Student: The target is a single-stranded DNA-binding protein, with this sequence: MTAIKQYVLTHDFSYEIVVDVDHDILTDDKLCELVRFWSEGEAYIEQHGPLQAFLKLFAARFFAASVEALSPKDAFNAGRIEGFPAVDGSSGLSVVDYDEFSFEADDIDVFEI

The starting design is a 78-residue minibinder: SKEERAALEALLEELQAKYKVHRDKAKAERKALVASLKASGKFTDKEIKRKEEELRGQQKGESKRLMLAIRDVQKALN

The predicted pose of the binder on its target:
Amino acid sequence: MTAIKQYVLTHDFSYEIVVDVDHDILTDDKLCELVRFWSEGEAYIEQHGPLQAFLKLFAARFFAASVEALSPKDAFNAGRIEGFPAVDGSSGLSVVDYDEFSFEADDIDVFEI
Amino acid sequence: SKEERAALEALLEELQAKYKVHRDKAKAERKALVASLKASGKFTDKEIKRKEEELRGQQKGESKRLMLAIRDVQKALN
Repeated sequence: MTAIKQYVLTHDFSYEIVVDVDHDILTDDKLCELVRFWSEGEAYIEQHGPLQAFLKLFAARFFAASVEALSPKDAFNAGRIEGFPAVDGSSGLSVVDYDEFSFEADDIDVFEI
Repeated sequence: SKEERAALEALLEELQAKYKVHRDKAKAERKALVASLKASGKFTDKEIKRKEEELRGQQKGESKRLMLAIRDVQKALN
């Protein structure tokens, strides 16, 4: 009955993003439109189907944004992330929870070569 | 069949529930570990992060098992 489905998007089963997708808004046609923004989008849809293609591209970009910004959700919601909708539910995609991922300076080792 | 589909749907619901329980427990365990290490005063922030990553690695196997089982049941339903 409900069009809203929840998905876990994972990098190597270690880091996760949990999303709600409203399939009445993010229909297959809309998902295809979003993925086709990218130059290899058509091939990706053909390989994975529209939902899988979109969520894979989204998760990759969301993890990258979480490294780049203090608040990746704010970055998406402010329209600063080209090619992806807001993640507050207004466009049918809501980020419910996610694991923080960051690179810290103290984790960088320096070797002269 | 109708019976096979109903059984797969029941299994999917069970696996999804087990996954959600595992995820919540795993997060709670990592938070408790970090809090305990901070409270001890014996570890730097870097050491605490490394220990949390080790625990995350230990938790990875069950996450993988449950997610792949969910995927396999979903494929069978389609």

How does it sit on the target?

Tutor: Every structure here, and every gain, loss or tie, is a computed estimate rather than a measurement. On binder helix 1, Y19 rests against target V8 and hydrogen-bonds to target E16, while K27 and R30 form salt bridges with target D97 and D99, respectively. On binder helix 2, K46 meets target D106, R56 engages target S14, Y15 and D99, and K60 pairs with target D12. Binder K60, K64, M67 and L68 gather around target F13.

Student: Does K49R with K60E improve complementarity at the interface?

Tutor: No, predicted binding is about unchanged. Binder K49 only grazes the target, whereas R49 lies against target E104 and forms a salt bridge with D107. E60 trades the lysine's contacts with target D12 and F13 for a hydrogen bond to S14. A gain and a loss may be cancelling. The starting design remains the current lead.

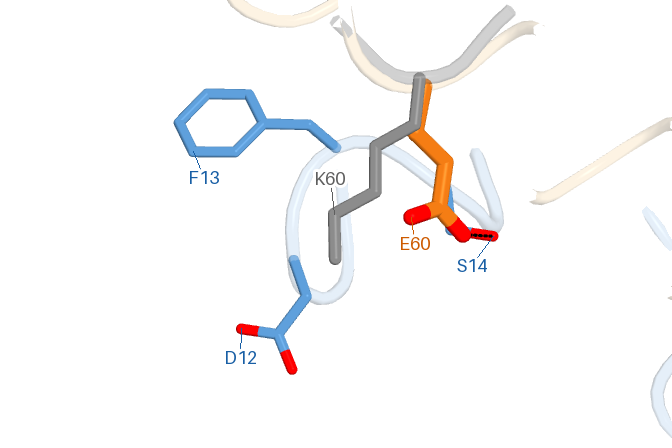
K60E near target D12, F13 and S14, with the old side chain gray, the new one orange and target residues blue. Dashes in these pictures mark polar contacts in a single prediction; a bond that most other predictions lack is treated as absent in the text.

Student: Is R30L with R56N likely to strengthen binding?

Tutor: No, it is predicted to be neutral, and is not kept. Both arginines lose their salt bridges to target D99, and neither new side chain keeps a stable contact. Binder K60 shifts from target D12 and F13 to E16 and D99, which may compensate.

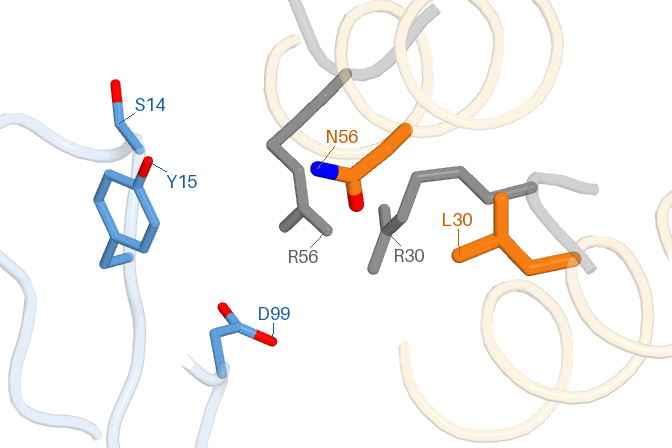
R56N and R30L beside target S14, Y15 and D99.

Student: What happens to affinity when Y19V and R56P are introduced?

Tutor: Predicted affinity falls, and the variant cannot be placed reliably on the target. Valine lacks the hydroxyl that bonds to target E16, while proline cannot pair with target D99 and probably distorts helix 2. Either replacement could be responsible.

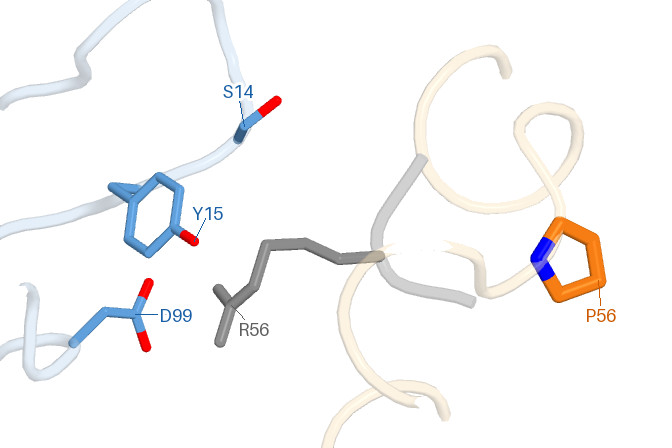
R56P laid onto the earlier design's pose, with target S14, Y15 and D99.

Student: How does a variant with R30K and K60P compare with the current lead?

Tutor: It is predicted to underperform, and its binding position is uncertain. K30 retains the charge that suits target D99. I suspect the proline more, since it removes the charge facing target D12 and interrupts the helix's backbone hydrogen bonds, but the effects are not separated.

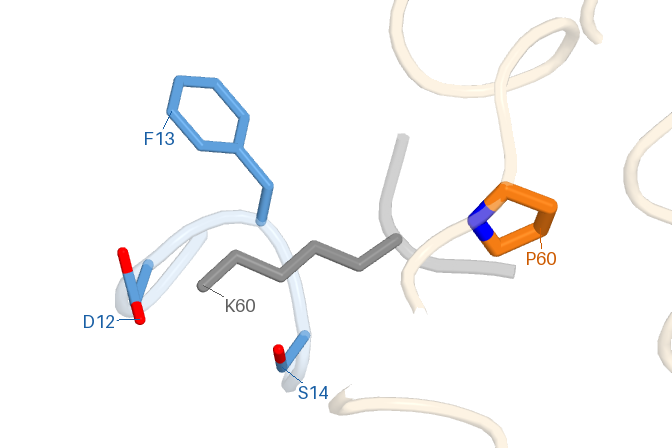
K60P overlaid on the earlier design's pose, near target D12, F13 and S14.

Student: Quick question: do K49R and K51A make it bind better?

Tutor: Yes, computed binding goes up, and this becomes the current lead. R49 again reaches target E104 and D107, where its broad, positively charged tip suits the acidic side chains. Binder position 51 has no lasting target contact before or after. The arginine is the likelier cause, though alanine could help by favoring the helix.

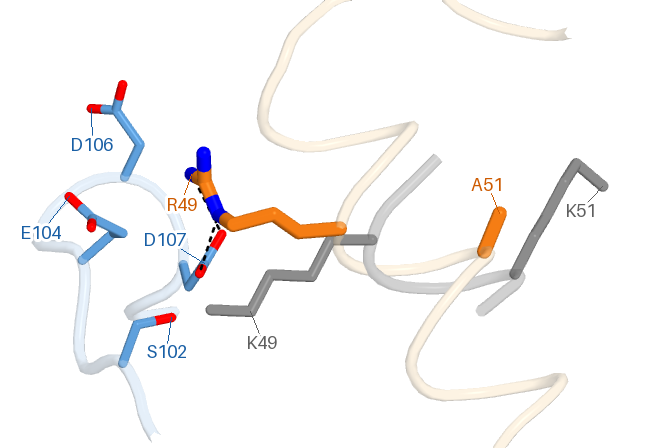
K49R and K51A with target S102, E104, D106 and D107.

Student: Good or bad for binding: Y19H with L68N?

Tutor: Bad, by prediction. The shorter H19 only brushes target V8 and E16, losing the tyrosine's hydrogen bond, and polar N68 scarcely reaches target F13, which leucine leaned on. Binder R23 picks up contact with target V8, apparently too little to compensate.

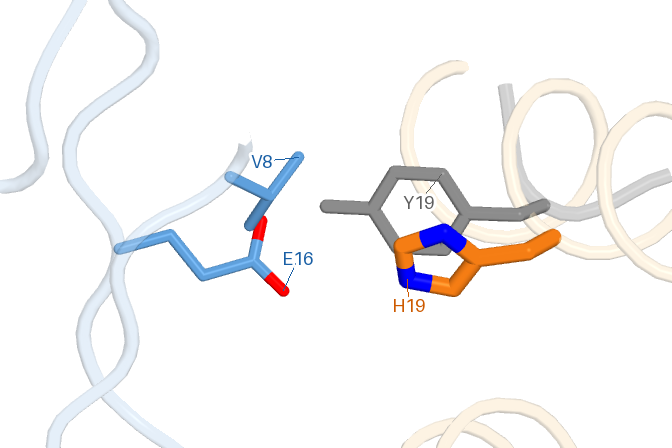
Y19H beside target V8 and E16.

Student: Does K20L with K46R improve the fit to the target?

Tutor: No, modelled binding is about the same, so the current lead stays. There, binder K46 already bonds to the backbone of target D106 and pairs with D109, and arginine repeats both interactions. L20 gives up only a faint contact with target Q6.

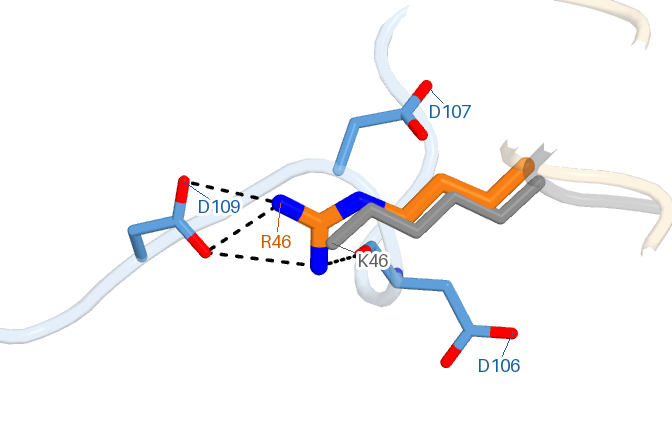
K46R near target D106, D107 and D109.

Student: Is K64G with R71I likely to strengthen binding?

Tutor: No, it is predicted to weaken it, and no dependable binding position emerges. Glycine removes the side chain lying against target F13 and may loosen helix 2. Binder R71 has no persistent target contact to lose, though its replacement could matter indirectly.

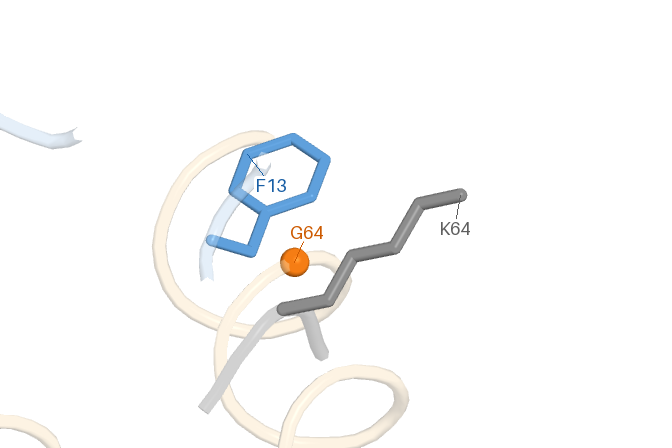
K64G beside target F13.

Student: What happens to affinity with S63K and M67F?

Tutor: Expected affinity rises, and both replacements are carried forward. Binder S63 hardly reaches the target, but K63 lays its carbon chain along target F13 and forms a salt bridge with E16. F67 gives up methionine's contacts with target T10 and E16 and sets an aromatic ring against F13. Binder L68 meanwhile loses touch with that residue. Either the new charge pair or the ring contact could explain the gain.

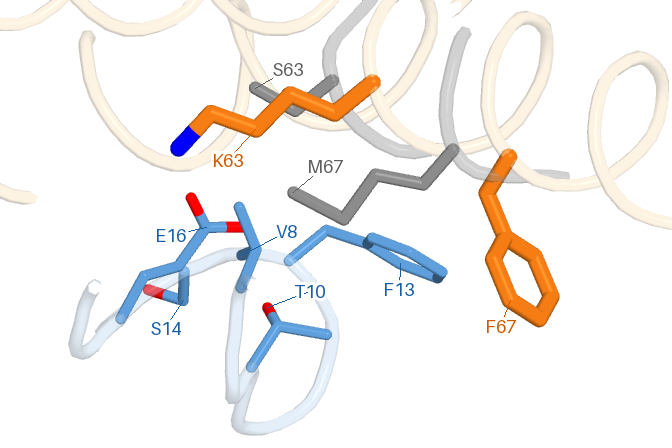
M67F and S63K with target V8, T10, F13, S14 and E16.

Student: Evaluate K46R with K64I against the current lead.

Tutor: It is predicted to outperform it, and takes its place. R46 keeps the backbone bond to target D106 and restores a salt bridge to D109 that the preceding lead lacks. I64 meets target F13 as lysine did, but with a wholly nonpolar side chain that may suit the ring better. Elsewhere, binder R23 pairs with target D99, and binder K63 bonds to the backbone of target F13. K46R was neutral alongside K20L, which points toward I64 without isolating it.

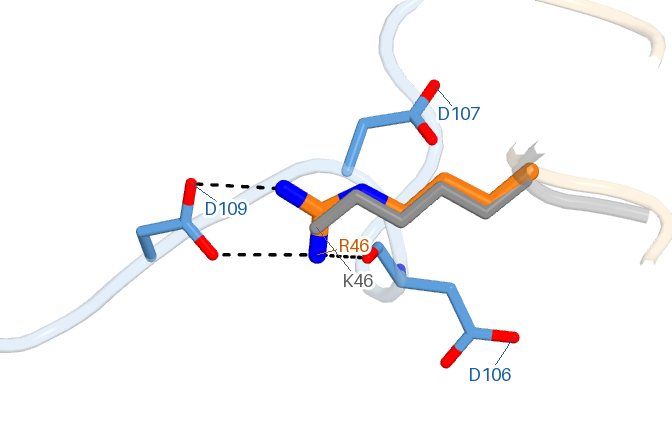
K46R with target D106, D107 and D109.

Student: Do G57A and E62K make it bind better?

Tutor: No, predicted binding stays about the same, and neither is kept. These binder positions make no sustained target contact before or after, which may be why they matter little.

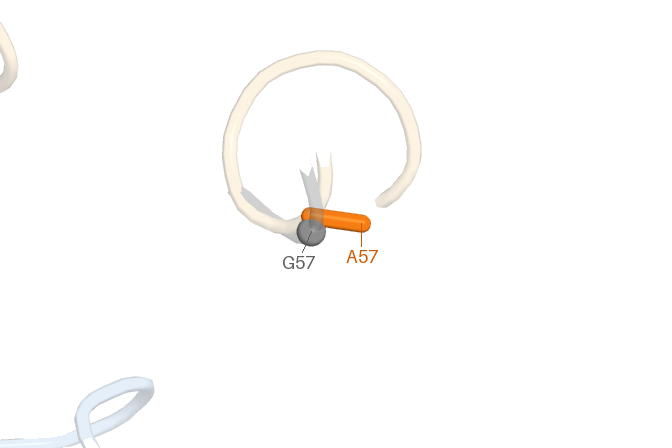
G57A, with no target residue close enough to draw.

Student: Good or bad for binding: K20L with E47Q?

Tutor: Good, by prediction, and this variant becomes the current lead. The contacts do not explain why. L20 exchanges a hydrogen bond to target Q6 for glancing contact with Q6 and V8, and binder position 47 holds no stable contact either way. Binder E53 also stops resting on target Y15, and binder R56 loses its salt bridge to target D99.

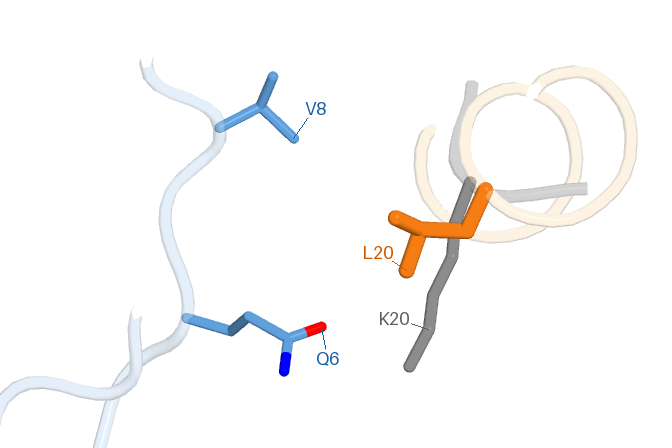
K20L near target Q6 and V8.

Student: Does Y19K with R46N improve complementarity?

Tutor: No, modelled binding worsens sharply, and the variant has no trustworthy placement. Lysine lacks the ring that covers target V8 and E16, while short, neutral asparagine cannot reproduce the salt bridge to target D109. Both losses may contribute.

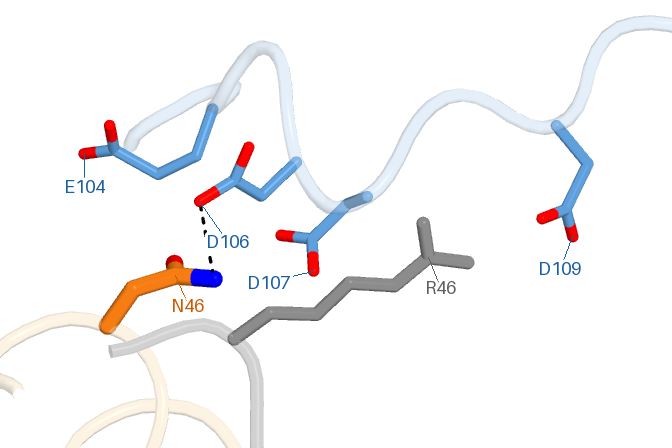
R46N with target E104, D106, D107 and D109.

Student: Is Y19L with R23Y likely to strengthen binding?

Tutor: No, it is predicted to weaken it greatly. L19 still touches target V8 but cannot hydrogen-bond to E16. In the current lead, binder R23 forms salt bridges with target E16, D97 and D99. Tyrosine lies on that patch and hydrogen-bonds to target D97, but brings no charge. New contacts appear elsewhere, yet they seem a poor exchange for the lost polar interactions.

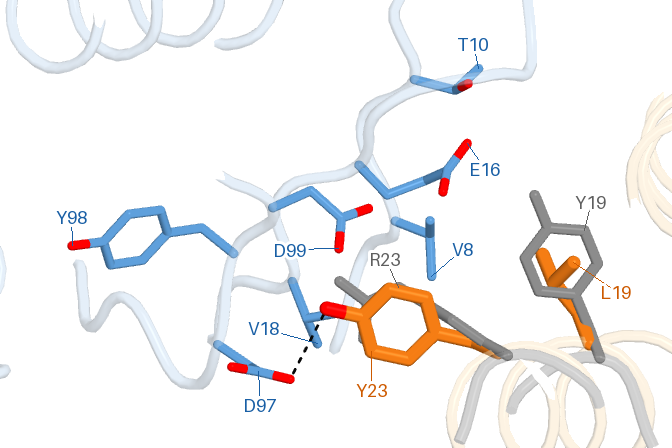
R23Y and Y19L with target V8, T10, E16, V18, D97, Y98 and D99.

Student: What happens to affinity when L20S and R56F are introduced?

Tutor: Computed affinity falls steeply. F56 still lies against target S14 and Y15 but loses arginine's hydrogen bonds to both, and S20 loses leucine's light contacts. Since R56N was tolerated earlier alongside R30L, lost bonds alone are an incomplete explanation. The bulky ring may fit poorly, this lead may depend more on R56, or S20 may contribute.

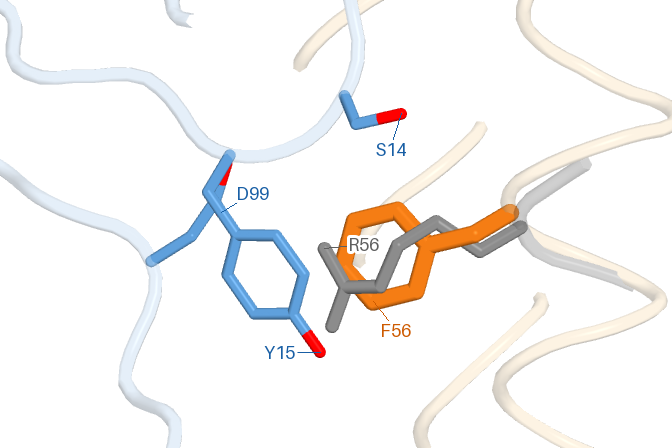
R56F beside target S14, Y15 and D99.

Student: How does R46K with F67Q compare with the current lead?

Tutor: It is predicted to underperform by a wide margin. K46 preserves the bonds to target D106 and D109, so suspicion falls on Q67, which still touches target F13 but offers a polar amide in place of a ring. Binder K63 also loses its bond to the backbone of target F13. Neither replacement is tested alone.

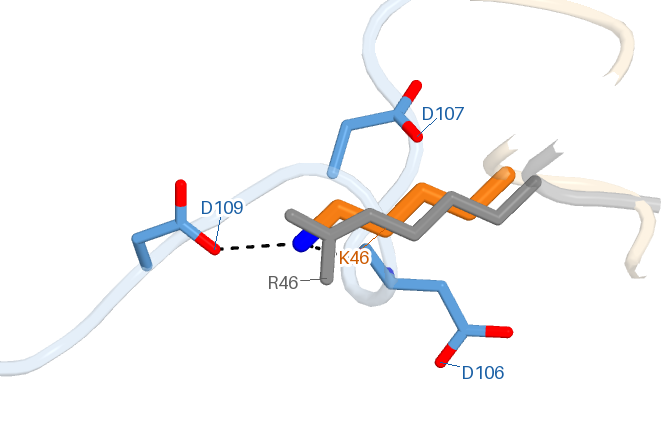
R46K near target D106, D107 and D109.

Student: Quick question: do K60Y and I64D make it bind better?

Tutor: No, predicted binding is far worse, with no reliable arrangement on the target. Tyrosine cannot keep the salt bridge to target D12, although earlier variants lost that without an overall penalty. Aspartate may be the larger problem, replacing a nonpolar partner of target F13 with a negative charge near an acidic surface.

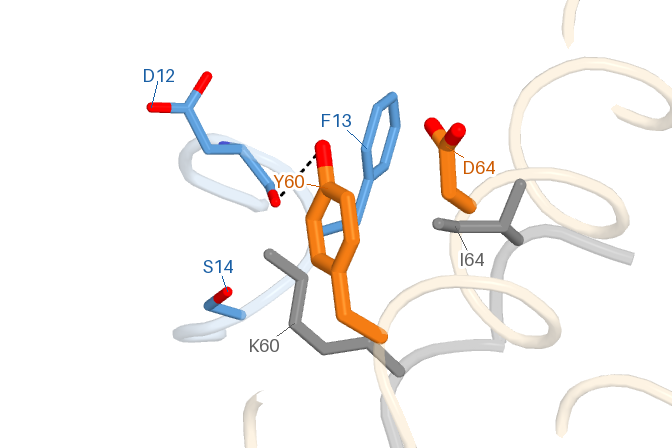
K60Y and I64D with target D12, F13 and S14.

Student: Which design comes out best overall?

Tutor: The one carrying K20L, K46R, E47Q, K49R, K51A, S63K, K64I and M67F. It is predicted to bind far better than the start, with a confidently modelled interface. Its sequence is: SKEERAALEALLEELQAKYLVHRDKAKAERKALVASLKASGKFTDRQIRRAEEELRGQQKGEKIRLFLAIRDVQKALN

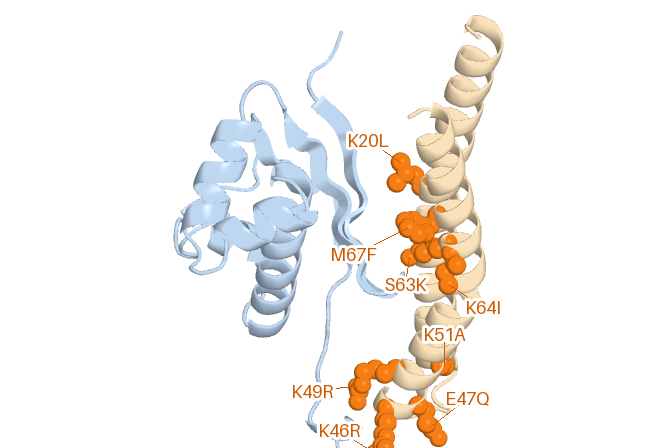
The final complex, with the target pale blue, the binder pale orange and side chains that differ from the start as orange spheres.

Student: What does this target want from a binder?

Tutor: The predictions favor positive side chains facing its acidic patches. On helix 1, binder R23, K27 and R30 serve the patch formed by target E16, D97 and D99. On helix 2, binder R46, R49 and R50 serve the target stretch from E104 to D109.

They also favor nonpolar company for target F13, supplied by binder I64 and F67 and the carbon chains of K60 and K63, whose charged tips reach target D12 and E16, respectively. Tyrosine suits binder position 19, covering target V8 while bonding to E16, and binder E53 and R56 offer hydrogen bonds around target Y15.

Because the replacements come in pairs, the warnings are inferences. The predictions disfavor proline or glycine in the contact face of helix 2, polar or acidic substitutes for the nonpolar residues around target F13, aromatic rings in place of binder R23 or R56, and giving up binder Y19.